# Fitting a small helical binder to a greasy, basic site on a PIN domain-containing protein

The target is a PIN domain-containing protein from Chloroflexota, and the binder is an 83-residue helical minibinder. The site is awkward chemically: greasy side chains lie among arginines and histidines, so a binder must bury oily surface without leaving those charged and polar groups poorly matched. The structures and the effects on binding are all computed estimates, and no experiment has yet tested them.

Target sequence: MLLKRPKAFLDTSVIIAALMSPSGGARLLFHLSHAGAIQIVVGKGGLQETEEVLRRKASGLMGLLAQLLDEANVEIGAAPTSGQQAEAQSLLDYPPDASILAQAIASRCEWFVTHDKEHFLSNPALDELSFQIGAPGDIIAWLRQKTE

Starting binder sequence: STKEKARELFRQLIEEFGLSPSLLKEADRLMKRYDVADALIVLRALVLKQAENFSEEEKESIRRQFRDFYRENLGDLFSSYRQ

Modelled complex:
Amino acid sequence: MLLKRPKAFLDTSVIIAALMSPSGGARLLFHLSHAGAIQIVVGKGGLQETEEVLRRKASGLMGLLAQLLDEANVEIGAAPTSGQQAEAQSLLDYPPDASILAQAIASRCEWFVTHDKEHFLSNPALDELSFQIGAPGDIIAWLRQKTE
Amino acid sequence: STKEKARELFRQLIEEFGLSPSLLKEADRLMKRYDVADALIVLRALVLKQAENFSEEEKESIRRQFRDFYRENLGDLFSSYRQ
């Protein structure tokens, strides 16, 4: 039962996976957002990082990136406030990870979706946050359970 | 096969409720790349989007048909090996 559309923040690892694998779970998230089952949100910083990776290593995928973002109605999340940045920094010492987390907090997402096992998926410091953290398969499984 | 049964579900929904025939094309496209359980999450959302302004009785009929399909075809056989 989907009374509202859950907001899913995607980090760079998931955006890259969606571009590289047309049949993977990350790409399915973009199909789900297109269909209105979720709302994908990305941070401005994460999108800039994605573009830089593509420019160096896979410039031919820039068109696909633009197409996926448009077709899935992807939202660009709000910039974090100083308080949100401070909250993220209190949880994570490494500034790039803290910046991503602050963007997720500012987005007001229900899910933070990542493939980063070391810094996000297996990190007990993040257990007190109000959103769920998982890989694409985790939110897909969660959505399947909600269809009753 | 389960994919053929899913396709028949969409044919029936299209005919019964006047939904877009393009749903069959989208179903075929998704089921080429994903198993039926994952494809149906997307396709159910697309159907309910087209049914957004239908009566509550019609929406419930659609939800019931998907629920019955899941129970009869996916409950024991396909959903269990996804972690």

On the target, L28, H31, L32 and A35 form one helical face, with L143, R144 and T147 on another helix close by. The chain ends add L2 and E148. The starting binder met this surface mainly through its helix 3, helped by L30 and Y34. It was the first incumbent.

## 1. R33M, D38E, R44K and L46I

Together these mutations were predicted to leave a much weaker binder, so the starting design remained the incumbent. Its D38 lay against the target's L28 and formed a salt bridge with R144, while R44 met T147, L46 met A35, and R33 sat near the like-charged R27. The model gave no reliable placement for the replacements. Glutamate keeps the charge of D38 but is longer, which may not have suited the site, though four simultaneous changes cannot show that.

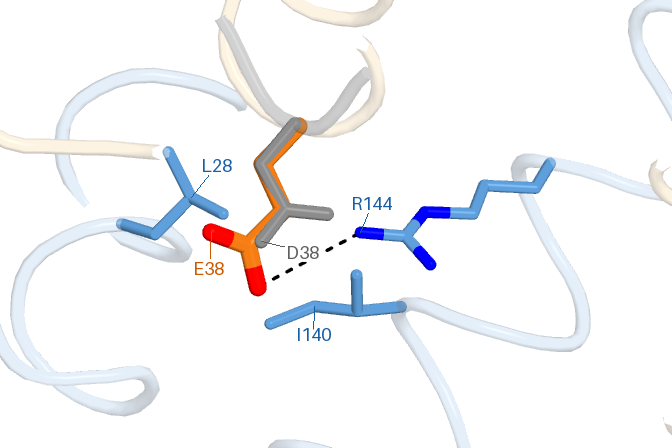
Close-up of D38E near target residues L28, I140 and R144, with the old side chain gray, the new one orange and the target blue. These views use one predicted model apiece and draw its polar contacts as dashes; the description keeps to bonds found in a majority of the models.

## 2. A45E, L46Q and K49S

This candidate's grip on the target was predicted to be much looser than the incumbent's, which was kept. In helix 3, A45 packed against the target's A35 and A37, L46 against A35, and K49 brushed H34 and A35. No trustworthy pose emerged for the variant. Charged and polar groups facing those alanines probably fit poorly, but the three mutations were not separated.

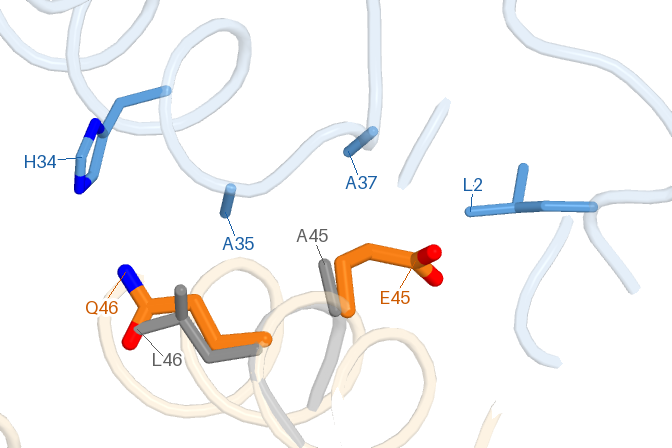
Close-up of A45E and L46Q, with the variant laid onto the earlier design's pose, near target residues L2, H34, A35 and A37.

## 3. R82K

Binding with R82K was predicted to hold at about the same level, and the incumbent stayed. R82, in the loop near the binder's C-terminus, only grazed the target's R144, and K82 had no lasting contact. Both side chains are long and positively charged, so a small effect is unsurprising.

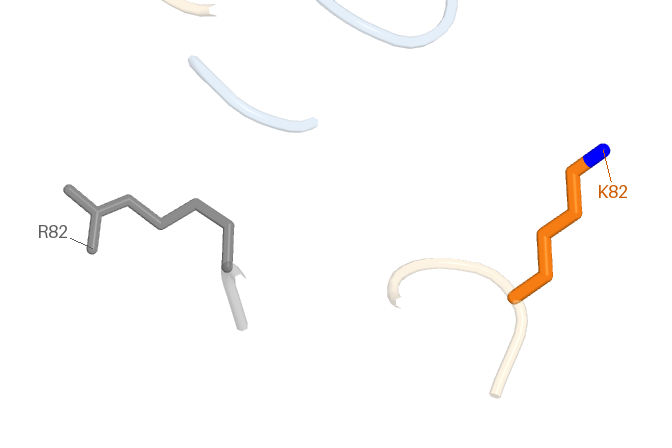
Close-up of R82K, with the old binder laid onto the new pose; no target residue is close enough to be drawn.

## 4. R82L

The R82L candidate was predicted to bind less avidly than the incumbent, which was retained. L82 lost the same slight touch on the target's R144 that K82 had lost, so contacts do not explain why leucine fared worse. An oily side chain may simply be less suitable than a polar one at this edge.

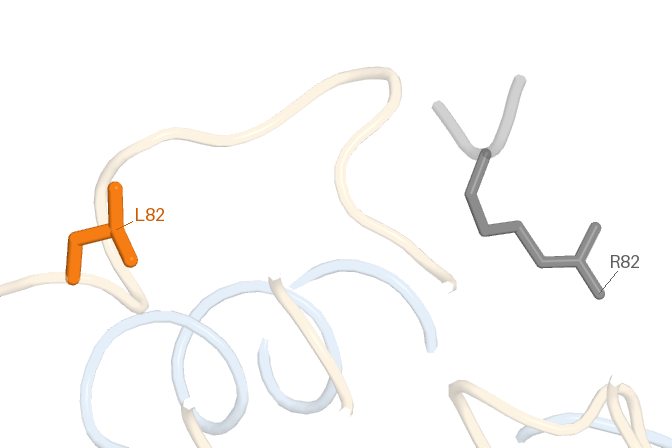
Close-up of R82L, with the old binder laid onto the new pose; no target residue is close enough to be drawn.

## 5. I41L

I41L was predicted to leave a stronger binder, and it was carried forward. In helix 3, I41 had packed against the target's L32 and R144. L41 kept both contacts and added L143. The two side chains are equal in size but branch differently, and leucine's shape probably let it meet more of the greasy surface.

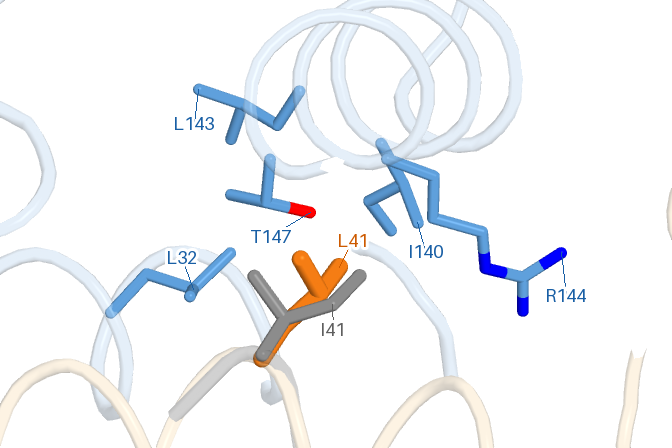
Close-up of I41L near target residues L32, I140, L143, R144 and T147.

## 6. R33E and Y34F

With this pair, the binder's predicted grip on the target was tighter than before, and both mutations were carried forward. R33, in helix 2, had packed against the target's S23; E33 merely skimmed P22 and S23. In the neighboring loop, F34 gave up Y34's hydrogen bonds to the backbone of P22, G24 and L28 but still packed against S23, L28 and H31. Removing a positive charge from the neighborhood of the target's R27 may have helped, although the pair was not split.

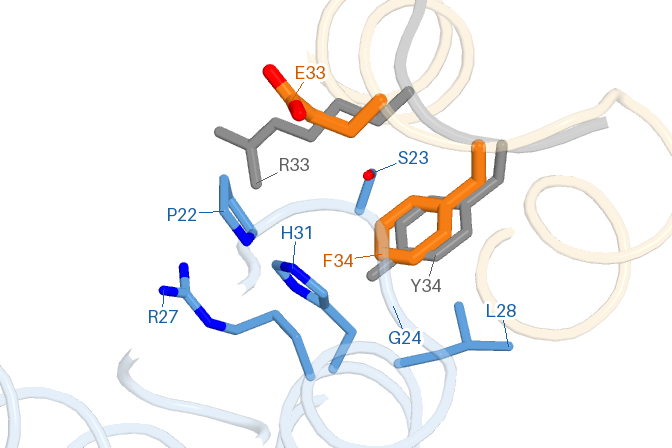
Close-up of R33E and Y34F near target residues P22, S23, G24, R27, L28 and H31.

## 7. L41I

Binding with L41I was predicted to worsen, so L41 stayed in the incumbent. I41 still packed against the target's L32 and R144 but lost L143. As a single mutation that exactly reversed an earlier one, it ties the effect to this position: the extra greasy contact probably matters.

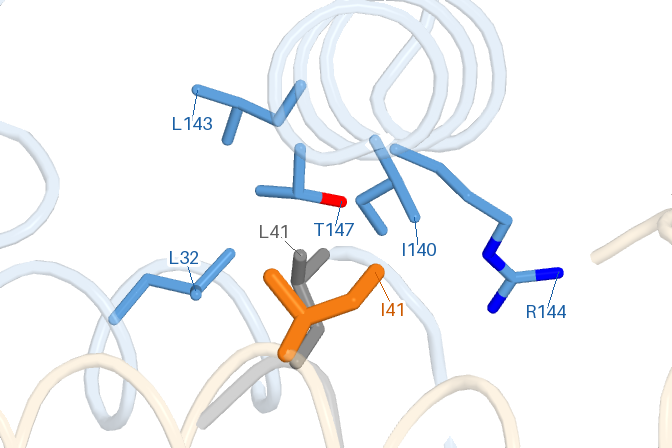
Close-up of L41I near target residues L32, I140, L143, R144 and T147.

## 8. F34Y and R44Q

This candidate was predicted to bind less avidly than the incumbent, which was kept. Y34 regained hydrogen bonds to the target backbone at P22, G24 and L28 and kept F34's packing, while Q44 only skimmed T147, where R44 had packed. Glutamine's shorter reach may have cost something. The regained hydrogen bonds, at least, brought no overall gain.

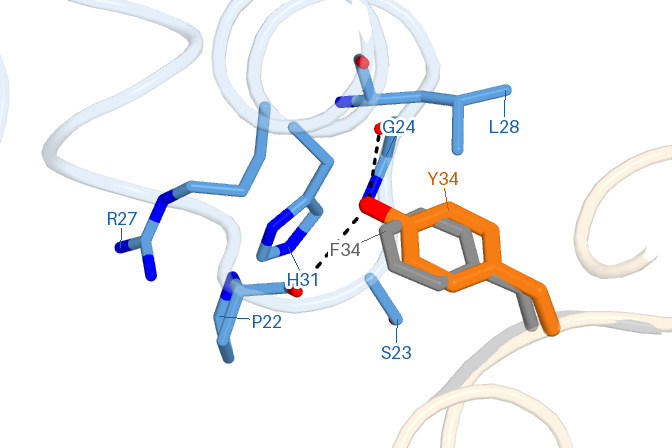
Close-up of F34Y near target residues P22, S23, G24, R27, L28 and H31.

## 9. L46I, K49E and F78L

The three mutations were predicted to leave a much weaker binder, and none was kept. I46 made only a glancing contact with the target's A35, where L46 had packed. E49 lost K49's light touch on H34, keeping only that on A35. In helix 5, F78 had packed against E148, and L78 reached nothing steadily. Leucine is smaller than phenylalanine and has no ring, a likely reason for that last loss, but the blame cannot be divided.

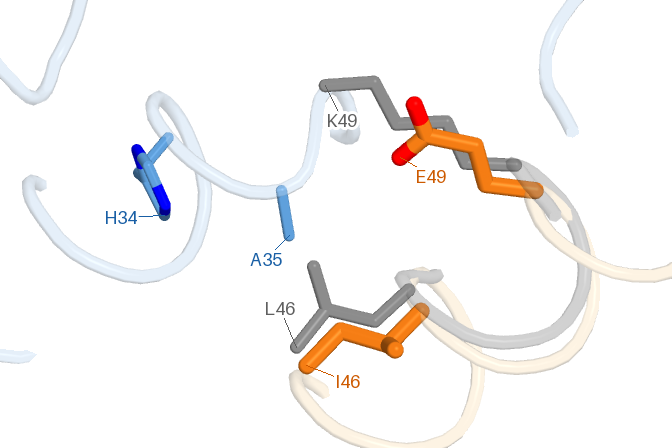
Close-up of L46I and K49E near target residues H34 and A35.

## 10. D38E, V42S, R44N and A45L

This candidate's predicted grip was much looser than the incumbent's, which stayed in place. The incumbent's V42 packed against the target's L28, H31 and L32, beside D38 with its salt bridge to R144; R44 met T147, and A45 met A35 and A37. The variant's pose could not be trusted. Small, polar serine is probably a poor substitute for valine between two leucines, but the mutations came as a set.

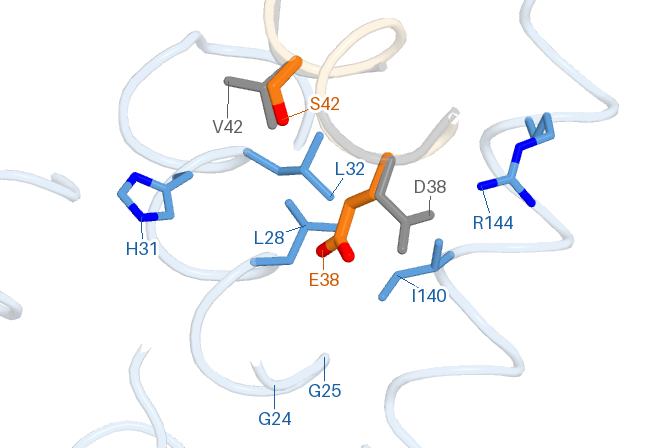
Close-up of D38E and V42S, with the variant laid onto the earlier design's pose, near target residues G24, G25, L28, H31, L32, I140 and R144.

## 11. A37P, L77R, F78W and S79Y

Binding with this set was predicted to improve, and all four mutations were carried forward. W78 packed against the target's R144, whereas F78 had packed against E148. P37 kept A37's light touch on R144, R77 lost a slight one on E148, and position 79 had no steady contact either way. Tryptophan's broad ring is a good partner for an arginine, which may have contributed, but no single mutation can take the credit.

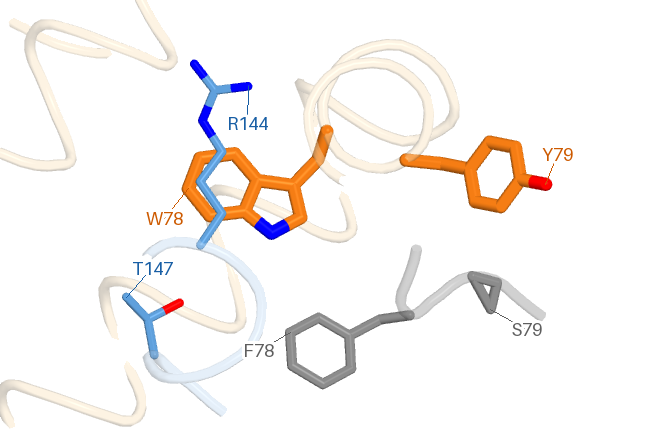
Close-up of F78W and S79Y, with the old binder laid onto the new pose, near target residues R144 and T147.

## 12. D38N, R44Q, K49R and R82Q

The candidate was predicted to bind about as well as the incumbent, which was not replaced. N38 still packed against the target's L28 but exchanged the salt bridge with R144 for a hydrogen bond. Q44 only grazed T147, and Q82 lost light touches on A141 and R144. R49 kept K49's hydrogen bond to the backbone of H34 and added packing against A35. Those gains and losses may have offset one another.

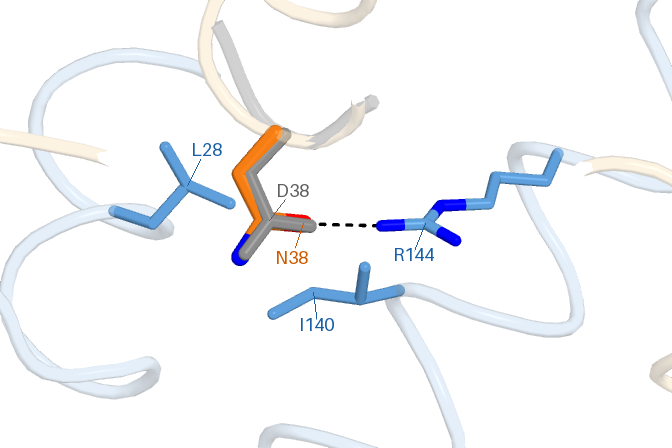
Close-up of D38N near target residues L28, I140 and R144.

## 13. L43V, R44Y and Q83N

These mutations were predicted to leave a stronger binder, and all three were carried forward. Y44 kept the packing against the target's T147 and added L2, a greasy residue that an aromatic ring should suit. N83 gained packing against G25 and a hydrogen bond to its backbone. Position 43 touched nothing before or after. Elsewhere, P37's backbone now hydrogen-bonded to R144, Y70 to T147, and L48 packed against L2, while L41 lost L143 and A45 lost A35.

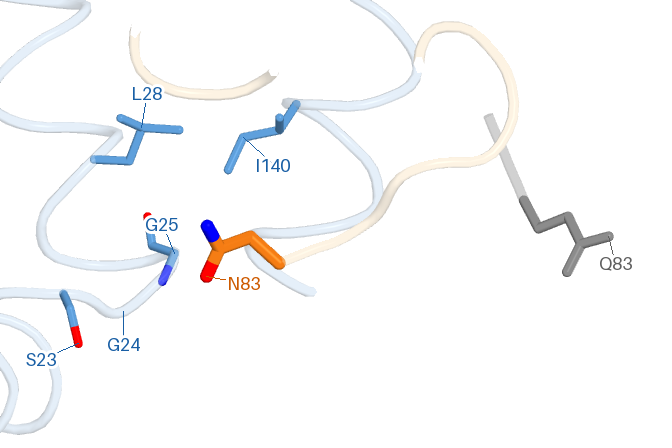
Close-up of Q83N, with the old binder laid onto the new pose, near target residues S23, G24, G25, L28 and I140.

## 14. L30F, R63H, Y70Q and W78E

This candidate's grip was predicted to be looser than the incumbent's, which was kept. F30 still met the target's H31, and H63 gained packing against M1 and T147. However, Q70 kept only a hydrogen bond to T147, losing Y70's packing there and its bond to E148, and E78 lost all of W78's contact with R144 and T147. Losing two aromatic rings probably outweighed the gains, though the mutations were not tested apart.

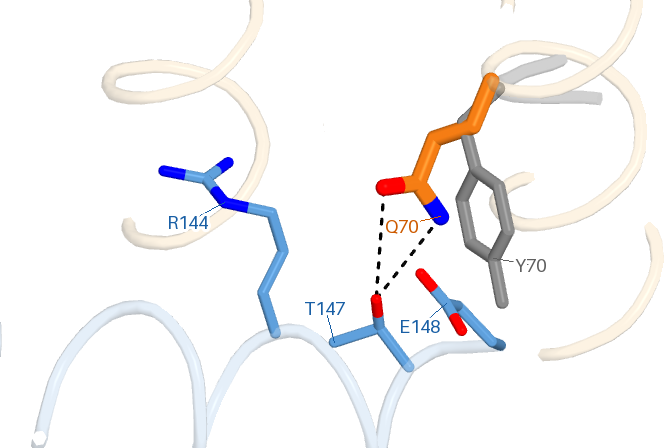
Close-up of Y70Q near target residues R144, T147 and E148.

## 15. E26K, E33D, P37A and N53G

Binding with these four was predicted to worsen, and the incumbent stayed. D33 packed against the target's P22 and S23, which E33 had only skimmed, and L41 regained L143. Against that, A37 lacked P37's backbone hydrogen bond to R144, K49 lost its bond to the backbone of H34, and Y70 lost T147. K26 still brushed H34, and position 53 made no contact. The lost polar contacts may have outweighed the added packing.

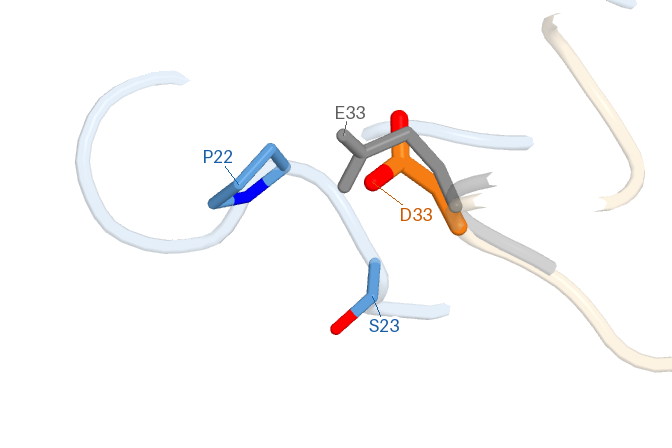
Close-up of E33D near target residues P22 and S23.

## 16. L30N, V42W, Y44S and K49M

This candidate was predicted to bind far less avidly than the incumbent, which was retained. It altered L30, which packed against the target's H31; V42, against L28, H31 and L32; Y44, against L2 and T147; and K49, which hydrogen-bonded to the backbone of H34. The new contacts could not be modelled with confidence. Tryptophan is much bulkier than valine and may have crowded the site, but four changes at once leave that open.

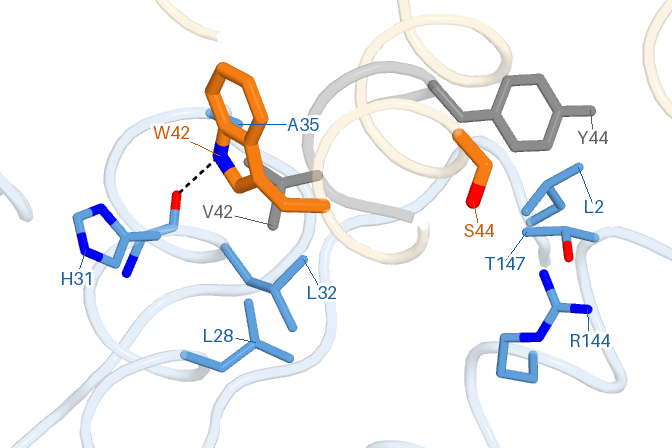
Close-up of V42W and Y44S near target residues L2, L28, H31, L32, A35, R144 and T147.

## 17. E26P and D38T

The pair was predicted to leave a much weaker binder, and neither mutation was kept. T38 still packed against the target's L28 and replaced the salt bridge with R144 by a hydrogen bond, much as N38 had done without a large loss. P26 lost a slight touch on H34. V42 also lost L28, and Y70 lost T147. Suspicion therefore falls on P26, since proline tends to disrupt helices, but the pair was never separated.

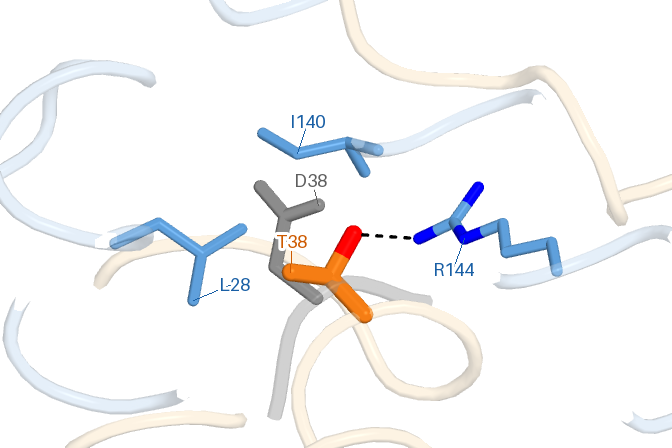
Close-up of D38T near target residues L28, I140 and R144.

## The best design and what this target wants

The best design was the candidate carrying L43V, R44Y and Q83N on top of the earlier gains. It differed from the start by ten mutations and was predicted to bind far better.

Final binder sequence: STKEKARELFRQLIEEFGLSPSLLKEADRLMKEFDVPDALLVVYALVLKQAENFSEEEKESIRRQFRDFYRENLGDRWYSYRN

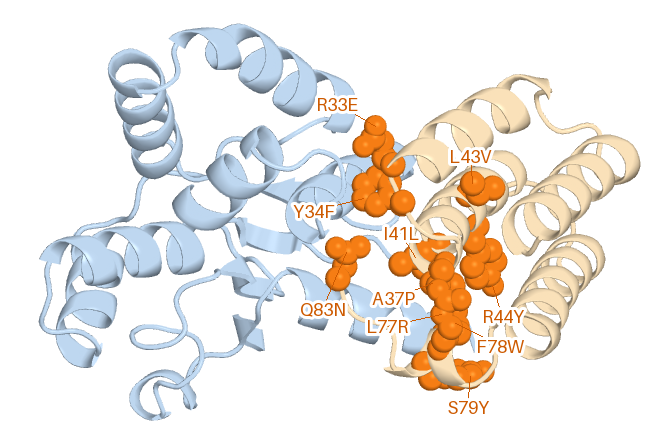
The whole final complex, with the target pale blue, the binder pale orange and the side chains that differ from the start shown as orange spheres.

The predictions favor a greasy ridge along the binder's helix 3. Position 41 gives the clearest lesson, because leucine beat isoleucine in both directions. Valine at 42 suits the target's L28, H31 and L32; the sets that brought in serine or tryptophan both fell far behind. Position 45 favors a small alanine and 46 a leucine, facing the target's alanines.

Around that ridge, the binder needs polar groups matched to the target's charges. An aspartate at 38 pairs with R144, and asparagine was tolerated within one set, while glutamate and threonine appeared only in much weaker ones. Position 49 favors a lysine or arginine that can reach the backbone of H34. Glutamate at 33 and phenylalanine at 34 arrived together, so their separate worth is unknown.

Toward the target's chain ends, aromatic side chains are favored: tyrosine at 44 against L2 and T147, tyrosine at 70 and tryptophan at 78. Asparagine at 83 adds a hold on G25. The predictions advise against leucine at 82, a charge at 45 and proline at 26, although only the first of these was tested alone.